User: What surface does this antibody Fv cover on its target, a YcfA family protein?

Target: MKLPVLKAKDVIATLEKLGFQVDHVTGSHYIMRHPDGRRAVVPCHANKDVKQGVLRSIIRQAGINLEEFKKLV

Starting Fv: VH: QVQLVESGGGVVRPGRSLRLSCAASGFTFSDYDMNWVRQAPGKGLEWVAYISFTGRLIYYRDSVKGRFTISRDDSKNTLYLQMNSLRTEDTAVYYCARRDYYSSDDEDSEEGLRVWGLGTTVTVSS VL: DIVMTQSPLSLSVTPGEPASISCRSSQSLVDSDGDNFLDWYLQKPGHSPQLLIYLGSNRASGVPDRFSGSGSGTEYTLKISRVEAEDVGVYYCMQTLQAPLTFGQGTKLEIK

This is the structural model for those sequences.
Amino acid sequence: MKLPVLKAKDVIATLEKLGFQVDHVTGSHYIMRHPDGRRAVVPCHANKDVKQGVLRSIIRQAGINLEEFKKLV
Amino acid sequence: QVQLVESGGGVVRPGRSLRLSCAASGFTFSDYDMNWVRQAPGKGLEWVAYISFTGRLIYYRDSVKGRFTISRDDSKNTLYLQMNSLRTEDTAVYYCARRDYYSSDDEDSEEGLRVWGLGTTVTVSS
Amino acid sequence: DIVMTQSPLSLSVTPGEPASISCRSSQSLVDSDGDNFLDWYLQKPGHSPQLLIYLGSNRASGVPDRFSGSGSGTEYTLKISRVEAEDVGVYYCMQTLQAPLTFGQGTKLEIK
Repeated sequence: MKLPVLKAKDVIATLEKLGFQVDHVTGSHYIMRHPDGRRAVVPCHANKDVKQGVLRSIIRQAGINLEEFKKLV
Repeated sequence: QVQLVESGGGVVRPGRSLRLSCAASGFTFSDYDMNWVRQAPGKGLEWVAYISFTGRLIYYRDSVKGRFTISRDDSKNTLYLQMNSLRTEDTAVYYCARRDYYSSDDEDSEEGLRVWGLGTTVTVSS
Repeated sequence: DIVMTQSPLSLSVTPGEPASISCRSSQSLVDSDGDNFLDWYLQKPGHSPQLLIYLGSNRASGVPDRFSGSGSGTEYTLKISRVEAEDVGVYYCMQTLQAPLTFGQGTKLEIK
């Protein structure tokens, strides 16, 4: 079960479909928050691939499995 | 060639409005966070406002919050600053600036306010 | 707000001699990845600002190697190993760690 290769802008768009919103930026990271209290950290370089370890962490923070995440991409 | 060109400055009385534009060319505007930075005559640089590439995260300096509105129109490659209720202390040259983010996966990437326009002058006087 | 304090505010240098400008922040500019979110800019007379140094020590593209940045945390230094006539202008440090983004007061560099 392989992680997709996604740009930061695609990850942000996918998290927005899940109800997350960009809450603030610090350094070179967007902090995204969901109304239910969930939080995800996404790199700010919009057109660069997100490293697989970072993407795995984001999916975990979003509280869904990889298959559900892929459907929303 | 990467370029930012500001326009819309002028001379106005306190309490009036101006709308600044910043036309972008030579790069994919929709990929970049954007800023307004101003400089009063004889003074230093002062950050004014920020908008993320999504358009959904926006920050202002406290002294302009509620009076200025930053926005972007990616279909026109244009950044805006709507300035309402202008005060004499808003007198400055206004620059737009593109914020770049460094990535270790791209040796050509750089951080910071990498691209600046030439500025447009706003004068607020009675 | 993060306050940025530059010193000196004015500097007069003989051509060919070194120059050094310091910048202090009211809190650490280091993010969770260990990067220093501190830039240096030069504004030449009559021009827009231009980026010199980013992330504390990295030279921007096209910047001569006589410019160097160093420091970490709350204290940062810009050095020019041999000042040239084209280096005249006002130098600003700026933190990019968090909004509101904040500049130092500026350091005017002049040639003796």

Reply: It covers strand residues around Val22, Val25 and Tyr30, a helix face bearing Lys9 and Glu16, and loops around Gly27 and His45. These structures and all binding effects are computed, not measured, and may be mistaken. Binder residues are marked HC (heavy chain) or LC (light chain), unmarked ones are the target's, and numbering is sequential along each chain.

User: The start is our incumbent, the best design so far. LC Phe37 rests against Gly27 and Ser28. Would isoleucine in its place bind weaker or stronger?

Reply: Probably neither; the prediction is roughly equal. Isoleucine keeps only Gly27, but new hydrogen bonds elsewhere, to Thr26, Ser28 and His29, may compensate. Ties leave the incumbent unchanged.

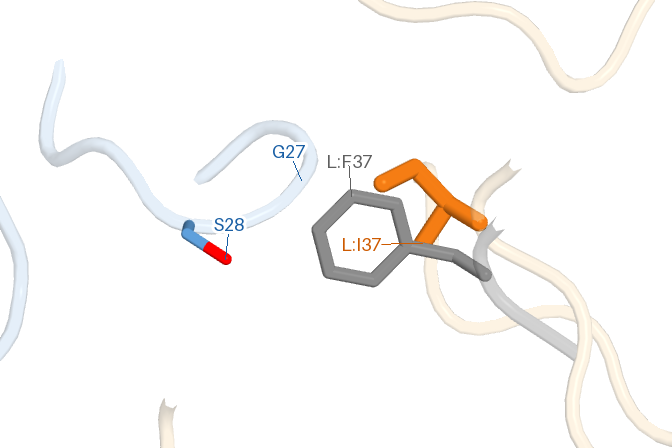
Isoleucine in place of LC Phe37 near Gly27 and Ser28, with the old side chain gray, the new orange and target residues blue. Here and below, any dashes link polar atoms that lie close in one sampled model; only those that persist from model to model count as bonds in the text.

User: Lysine in place of that same LC Phe37 would impair recognition. True?

Reply: True, predicted recognition is severely impaired. No reliable pose emerges, perhaps because burying a charge against this loop is costly.

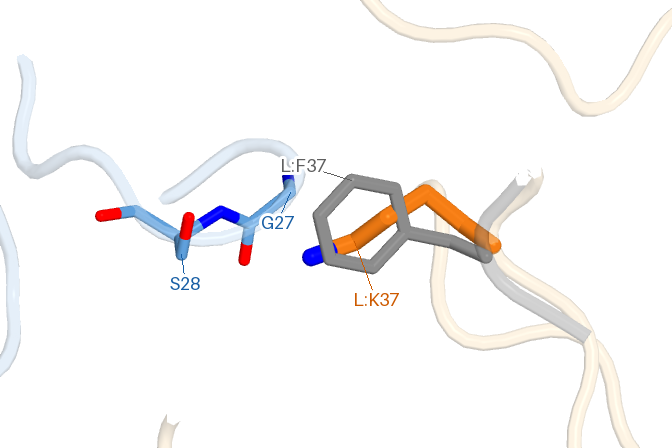
Lysine in place of LC Phe37, laid onto the earlier pose beside Gly27 and Ser28.

User: LC Leu97 hydrogen-bonds to Gly27, backbone to backbone. Is serine in its place an upgrade or a downgrade?

Reply: A large predicted downgrade, with no dependable pose. Serine has the same backbone groups, so leucine's bulk may be what positions them.

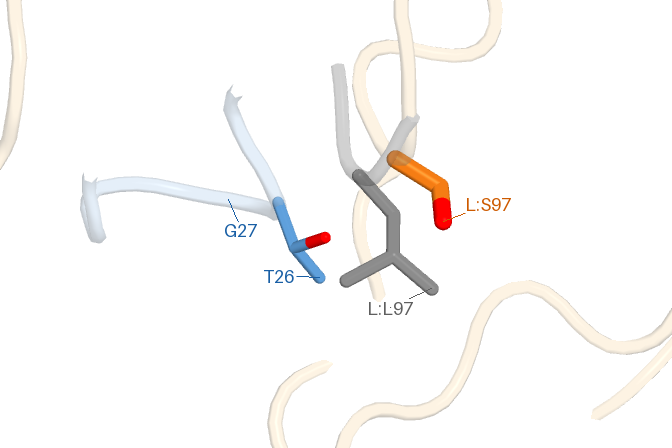
Serine in place of LC Leu97, near Thr26 and Gly27.

User: HC Leu57 nestles against Val22, His24, Val25 and Tyr30. Is asparagine in its place likely to hurt?

Reply: Yes, it is expected to hurt badly. The mutant's placement becomes uncertain; a polar amide probably suits this largely hydrophobic patch poorly.

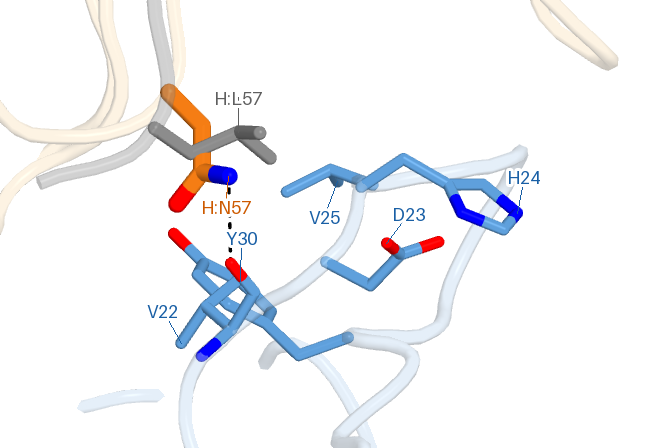
Asparagine in place of HC Leu57, near Val22, His24, Val25 and Tyr30.

User: On that same patch, would glycine in place of HC Leu57 bind weaker or stronger?

Reply: Much weaker, by prediction, again without a settled pose. Both replacements give up leucine's nonpolar bulk, suggesting that the strand needs this cover.

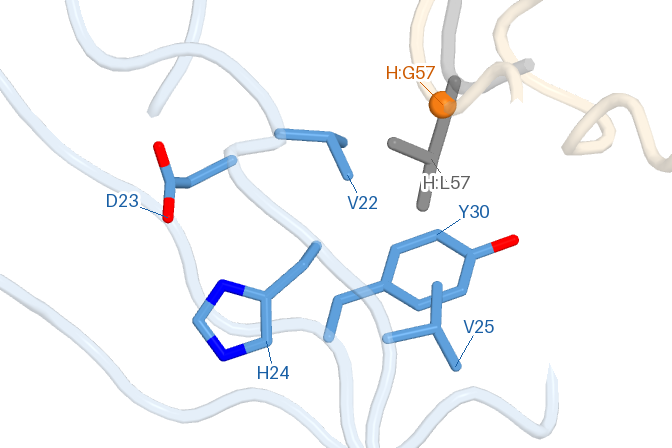
Glycine in place of HC Leu57, near Val22, His24, Val25 and Tyr30.

User: HC Arg56 forms a salt bridge with Glu16. Asparagine in its place would impair recognition. True?

Reply: Not true; modelled recognition stays steady. Asparagine only grazes Glu16, so the bridge may barely repay the cost of shedding water.

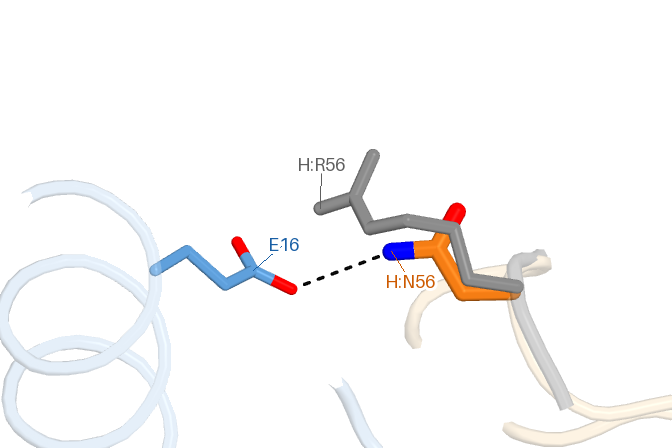
Asparagine in place of HC Arg56, near Glu16.

User: HC Glu111 just brushes Ser28. Is aspartate in its place an upgrade or a downgrade?

Reply: A predicted upgrade, and this mutant becomes the incumbent. Aspartate keeps the charge on a shorter side chain and makes no lasting target contact, so contacts don't explain the gain.

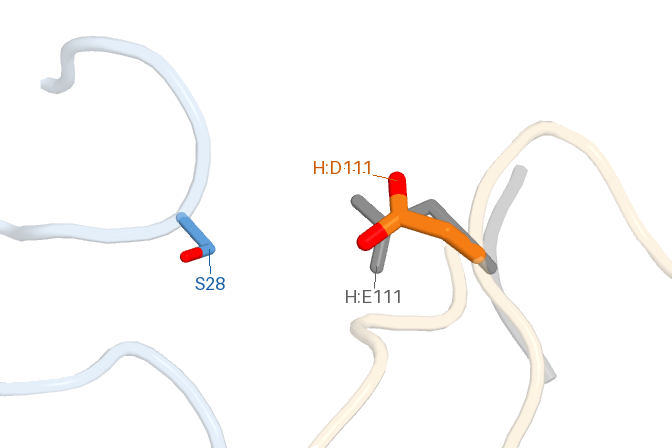
Aspartate in place of HC Glu111, near Ser28.

User: HC Gly112 has no stable contact with the target. Is asparagine in its place likely to hurt?

Reply: Yes, the computed loss is large. Asparagine makes no stable contact either, but the interface shifts: HC Tyr50 loses Val25 and HC Phe53 loses Ala46, while other contacts form. Glycine may allow a loop shape that asparagine disturbs.

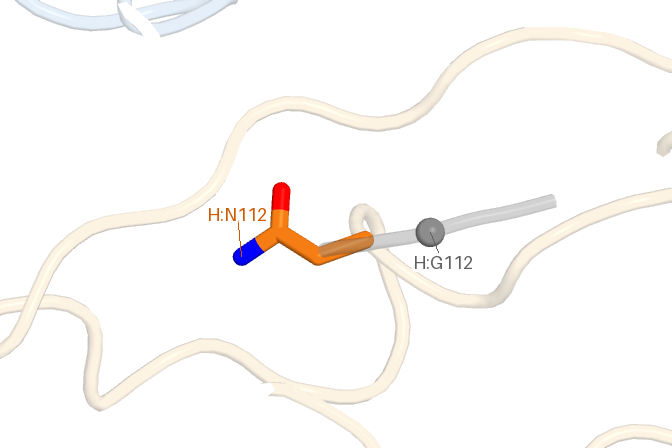
Asparagine in place of HC Gly112, with the old binder laid onto the new pose.

User: HC Tyr101 lies against Ser28 and Cys44, with a backbone hydrogen bond to His45. Would leucine in its place bind weaker or stronger?

Reply: Far weaker is the prediction. No convincing pose appears, possibly because branched leucine cannot fit between these loops as a flat ring does.

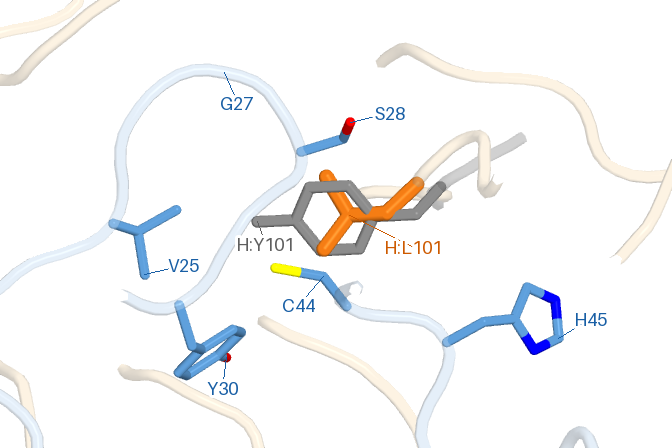
Leucine in place of HC Tyr101, near Ser28, Cys44 and His45.

User: LC Gly56 makes no persistent target contact. Alanine in its place would impair recognition. True?

Reply: Not true; predicted recognition improves, and the incumbent takes this mutation. Alanine also lacks steady contacts, leaving the gain unexplained, though its methyl group might stiffen the loop.

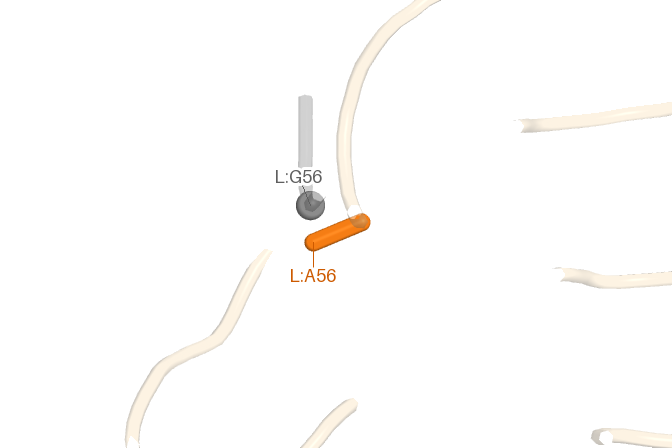
Alanine in place of LC Gly56.

User: HC Tyr102 makes a backbone hydrogen bond to His45. Is asparagine in its place an upgrade or a downgrade?

Reply: Neither; a sideways move in the predictions. The backbone bonds to Ser28 instead, and the ring seems dispensable.

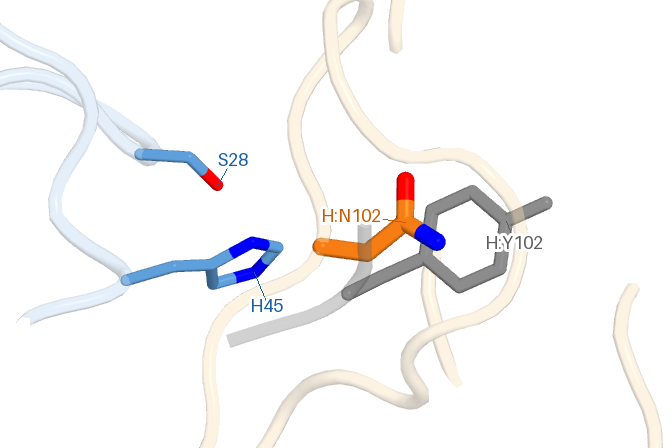
Asparagine in place of HC Tyr102, near Ser28 and His45.

User: In the present incumbent, LC Phe37 still meets Gly27 and Ser28. Is isoleucine in its place likely to hurt here?

Reply: Yes, it is now predicted to hurt greatly. Isoleucine again keeps only Gly27, and LC Leu97 loses Thr26, although HC Tyr101 gains a backbone bond to His45. The earlier tie suggests that tolerance depends on the surrounding sequence.

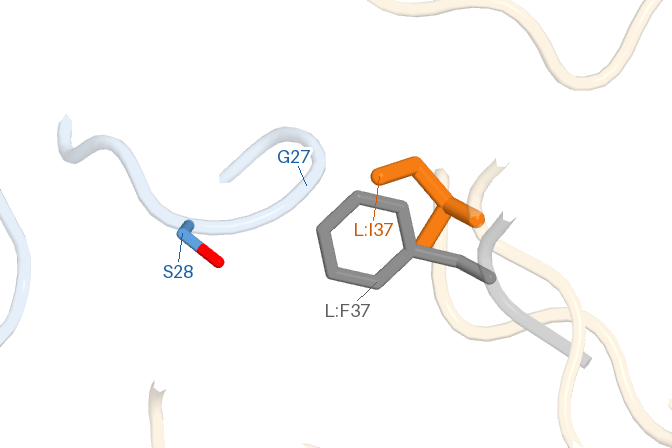
Isoleucine in place of LC Phe37, near Gly27 and Ser28.

User: HC Arg99 scarcely reaches Gly27. Would phenylalanine in its place bind weaker or stronger?

Reply: Much weaker, as modelled, with no trustworthy pose. So faint a contact cannot explain that; arginine may support the binder's own loop structure.

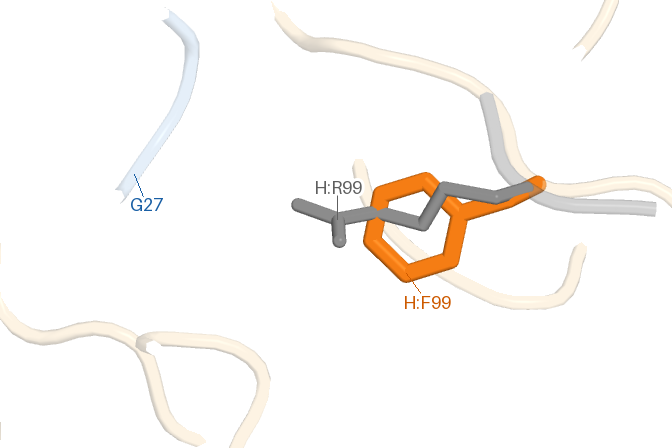
Phenylalanine in place of HC Arg99, near Gly27.

User: HC Ser52 lightly touches Tyr30. Methionine in its place would impair recognition. True?

Reply: Not true; predicted recognition improves greatly, making this mutant the incumbent. Methionine presses against Val22 and Tyr30, and HC Arg56 settles against Glu16. The longer, nonpolar side chain probably fills space that serine leaves empty.

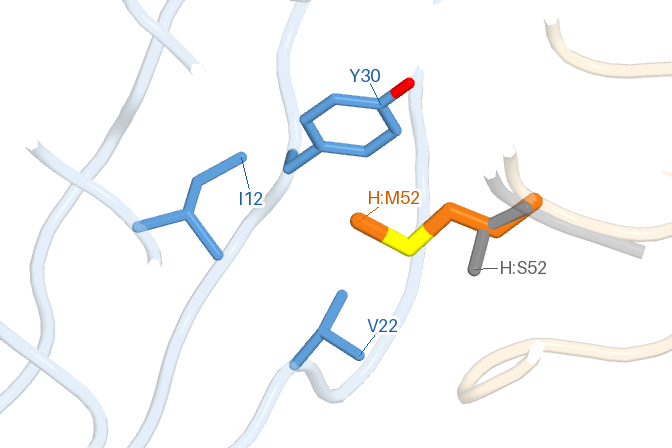
Methionine in place of HC Ser52, near Ile12, Val22 and Tyr30.

User: HC Ser103 sits against His45. Is histidine in its place an upgrade or a downgrade?

Reply: Neither; computed binding is about level. Histidine reaches Lys48 as well as His45, but touching a flexible lysine may add little.

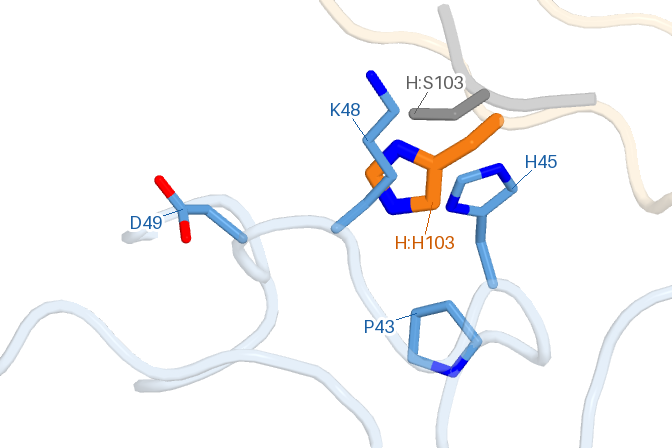
Histidine in place of HC Ser103, near His45 and Lys48.

User: HC Tyr101 still leans on Ser28 and Cys44. Is proline in its place likely to hurt?

Reply: Yes, it is expected to hurt. Proline contacts Cys44 and His45, with a backbone bond to the latter, but gives up Ser28, and hydrogen bonds to Lys51 rearrange. As with leucine, the missing ring may be responsible.

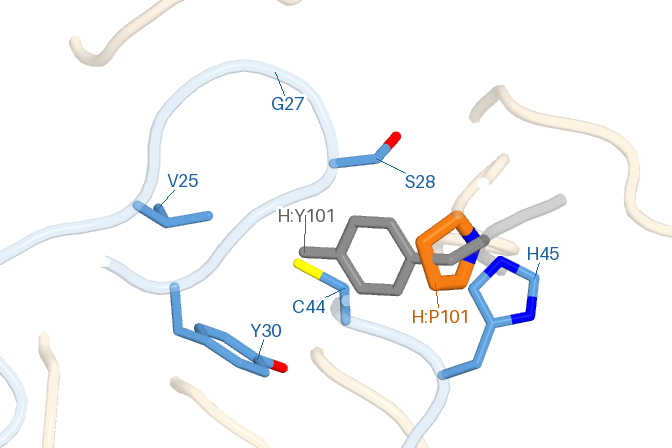
Proline in place of HC Tyr101, near Ser28, Cys44 and His45.

User: HC Arg56 now lies against Glu16 as well as pairing with its charge. Would asparagine in its place bind weaker or stronger?

Reply: Probably neither; they are predicted to be roughly equal. Asparagine hydrogen-bonds to Glu16, again suggesting that the charge is optional.

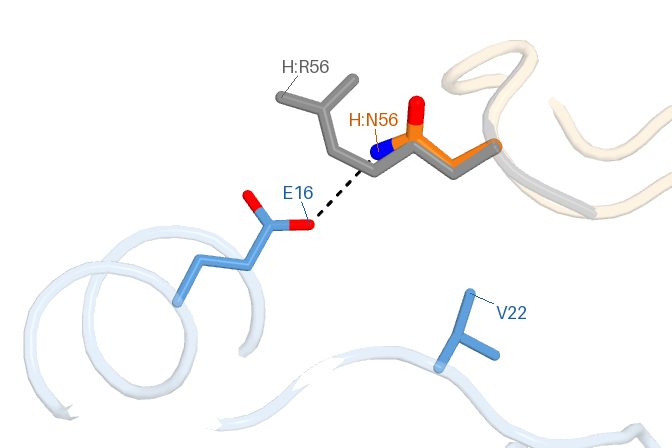
Asparagine in place of HC Arg56, near Glu16 and Val22.

User: HC Ser104 hydrogen-bonds to Lys51. Glutamate in its place would impair recognition. True?

Reply: Not true; predicted recognition holds steady, so serine stays. Glutamate lies along Lys51 and forms a salt bridge, perhaps worth no more in water than the bond it replaces.

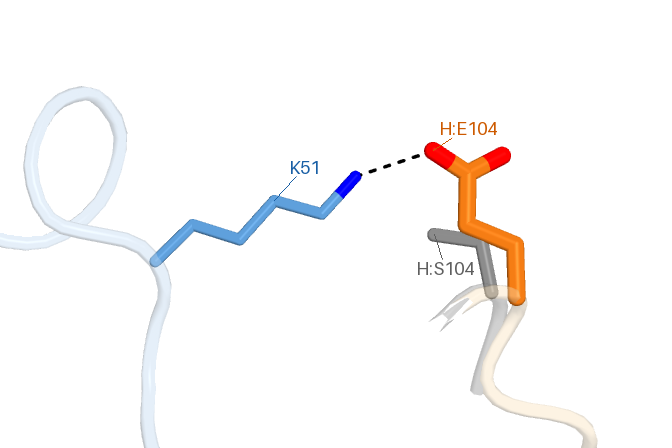
Glutamate in place of HC Ser104, near Lys51.

User: Which design is best overall?

Reply: The incumbent carrying HC Met52, HC Asp111 and LC Ala56, which is predicted to bind far better than the start.

Its sequence: VH: QVQLVESGGGVVRPGRSLRLSCAASGFTFSDYDMNWVRQAPGKGLEWVAYIMFTGRLIYYRDSVKGRFTISRDDSKNTLYLQMNSLRTEDTAVYYCARRDYYSSDDEDSEDGLRVWGLGTTVTVSS VL: DIVMTQSPLSLSVTPGEPASISCRSSQSLVDSDGDNFLDWYLQKPGHSPQLLIYLASNRASGVPDRFSGSGSGTEYTLKISRVEAEDVGVYYCMQTLQAPLTFGQGTKLEIK

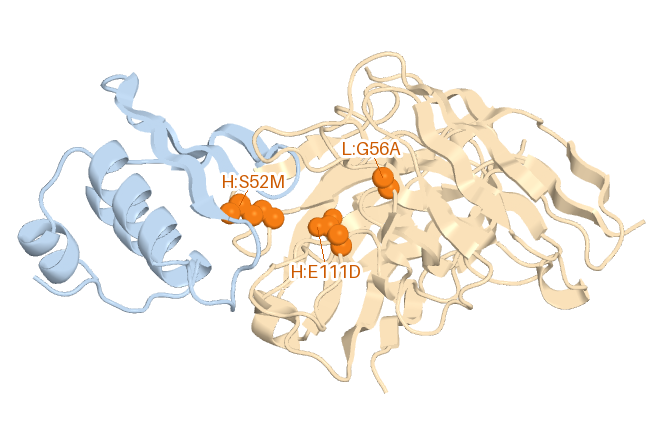
The whole final complex, with the target pale blue, the binder pale orange and side chains that differ from the start as orange spheres.

User: What does this target want from a binder?

Reply: The predictions favor nonpolar cover over Val22, Val25 and Tyr30, supplied by HC Met52 and HC Leu57, with HC Phe53 alongside. At the target's loops they favor aromatic rings at HC Tyr101 and LC Phe37, and the bulk of LC Leu97. With little or no direct contact, they also prefer HC Arg99, HC Asp111, HC Gly112 and LC Ala56, possibly for loop shape.

They argue against small or polar replacements for those leucines, against lysine at LC position 37, and against losing either ring. Salt bridges from HC position 56 to Glu16 or HC position 104 to Lys51 bring no clear predicted advantage over neutral polar side chains.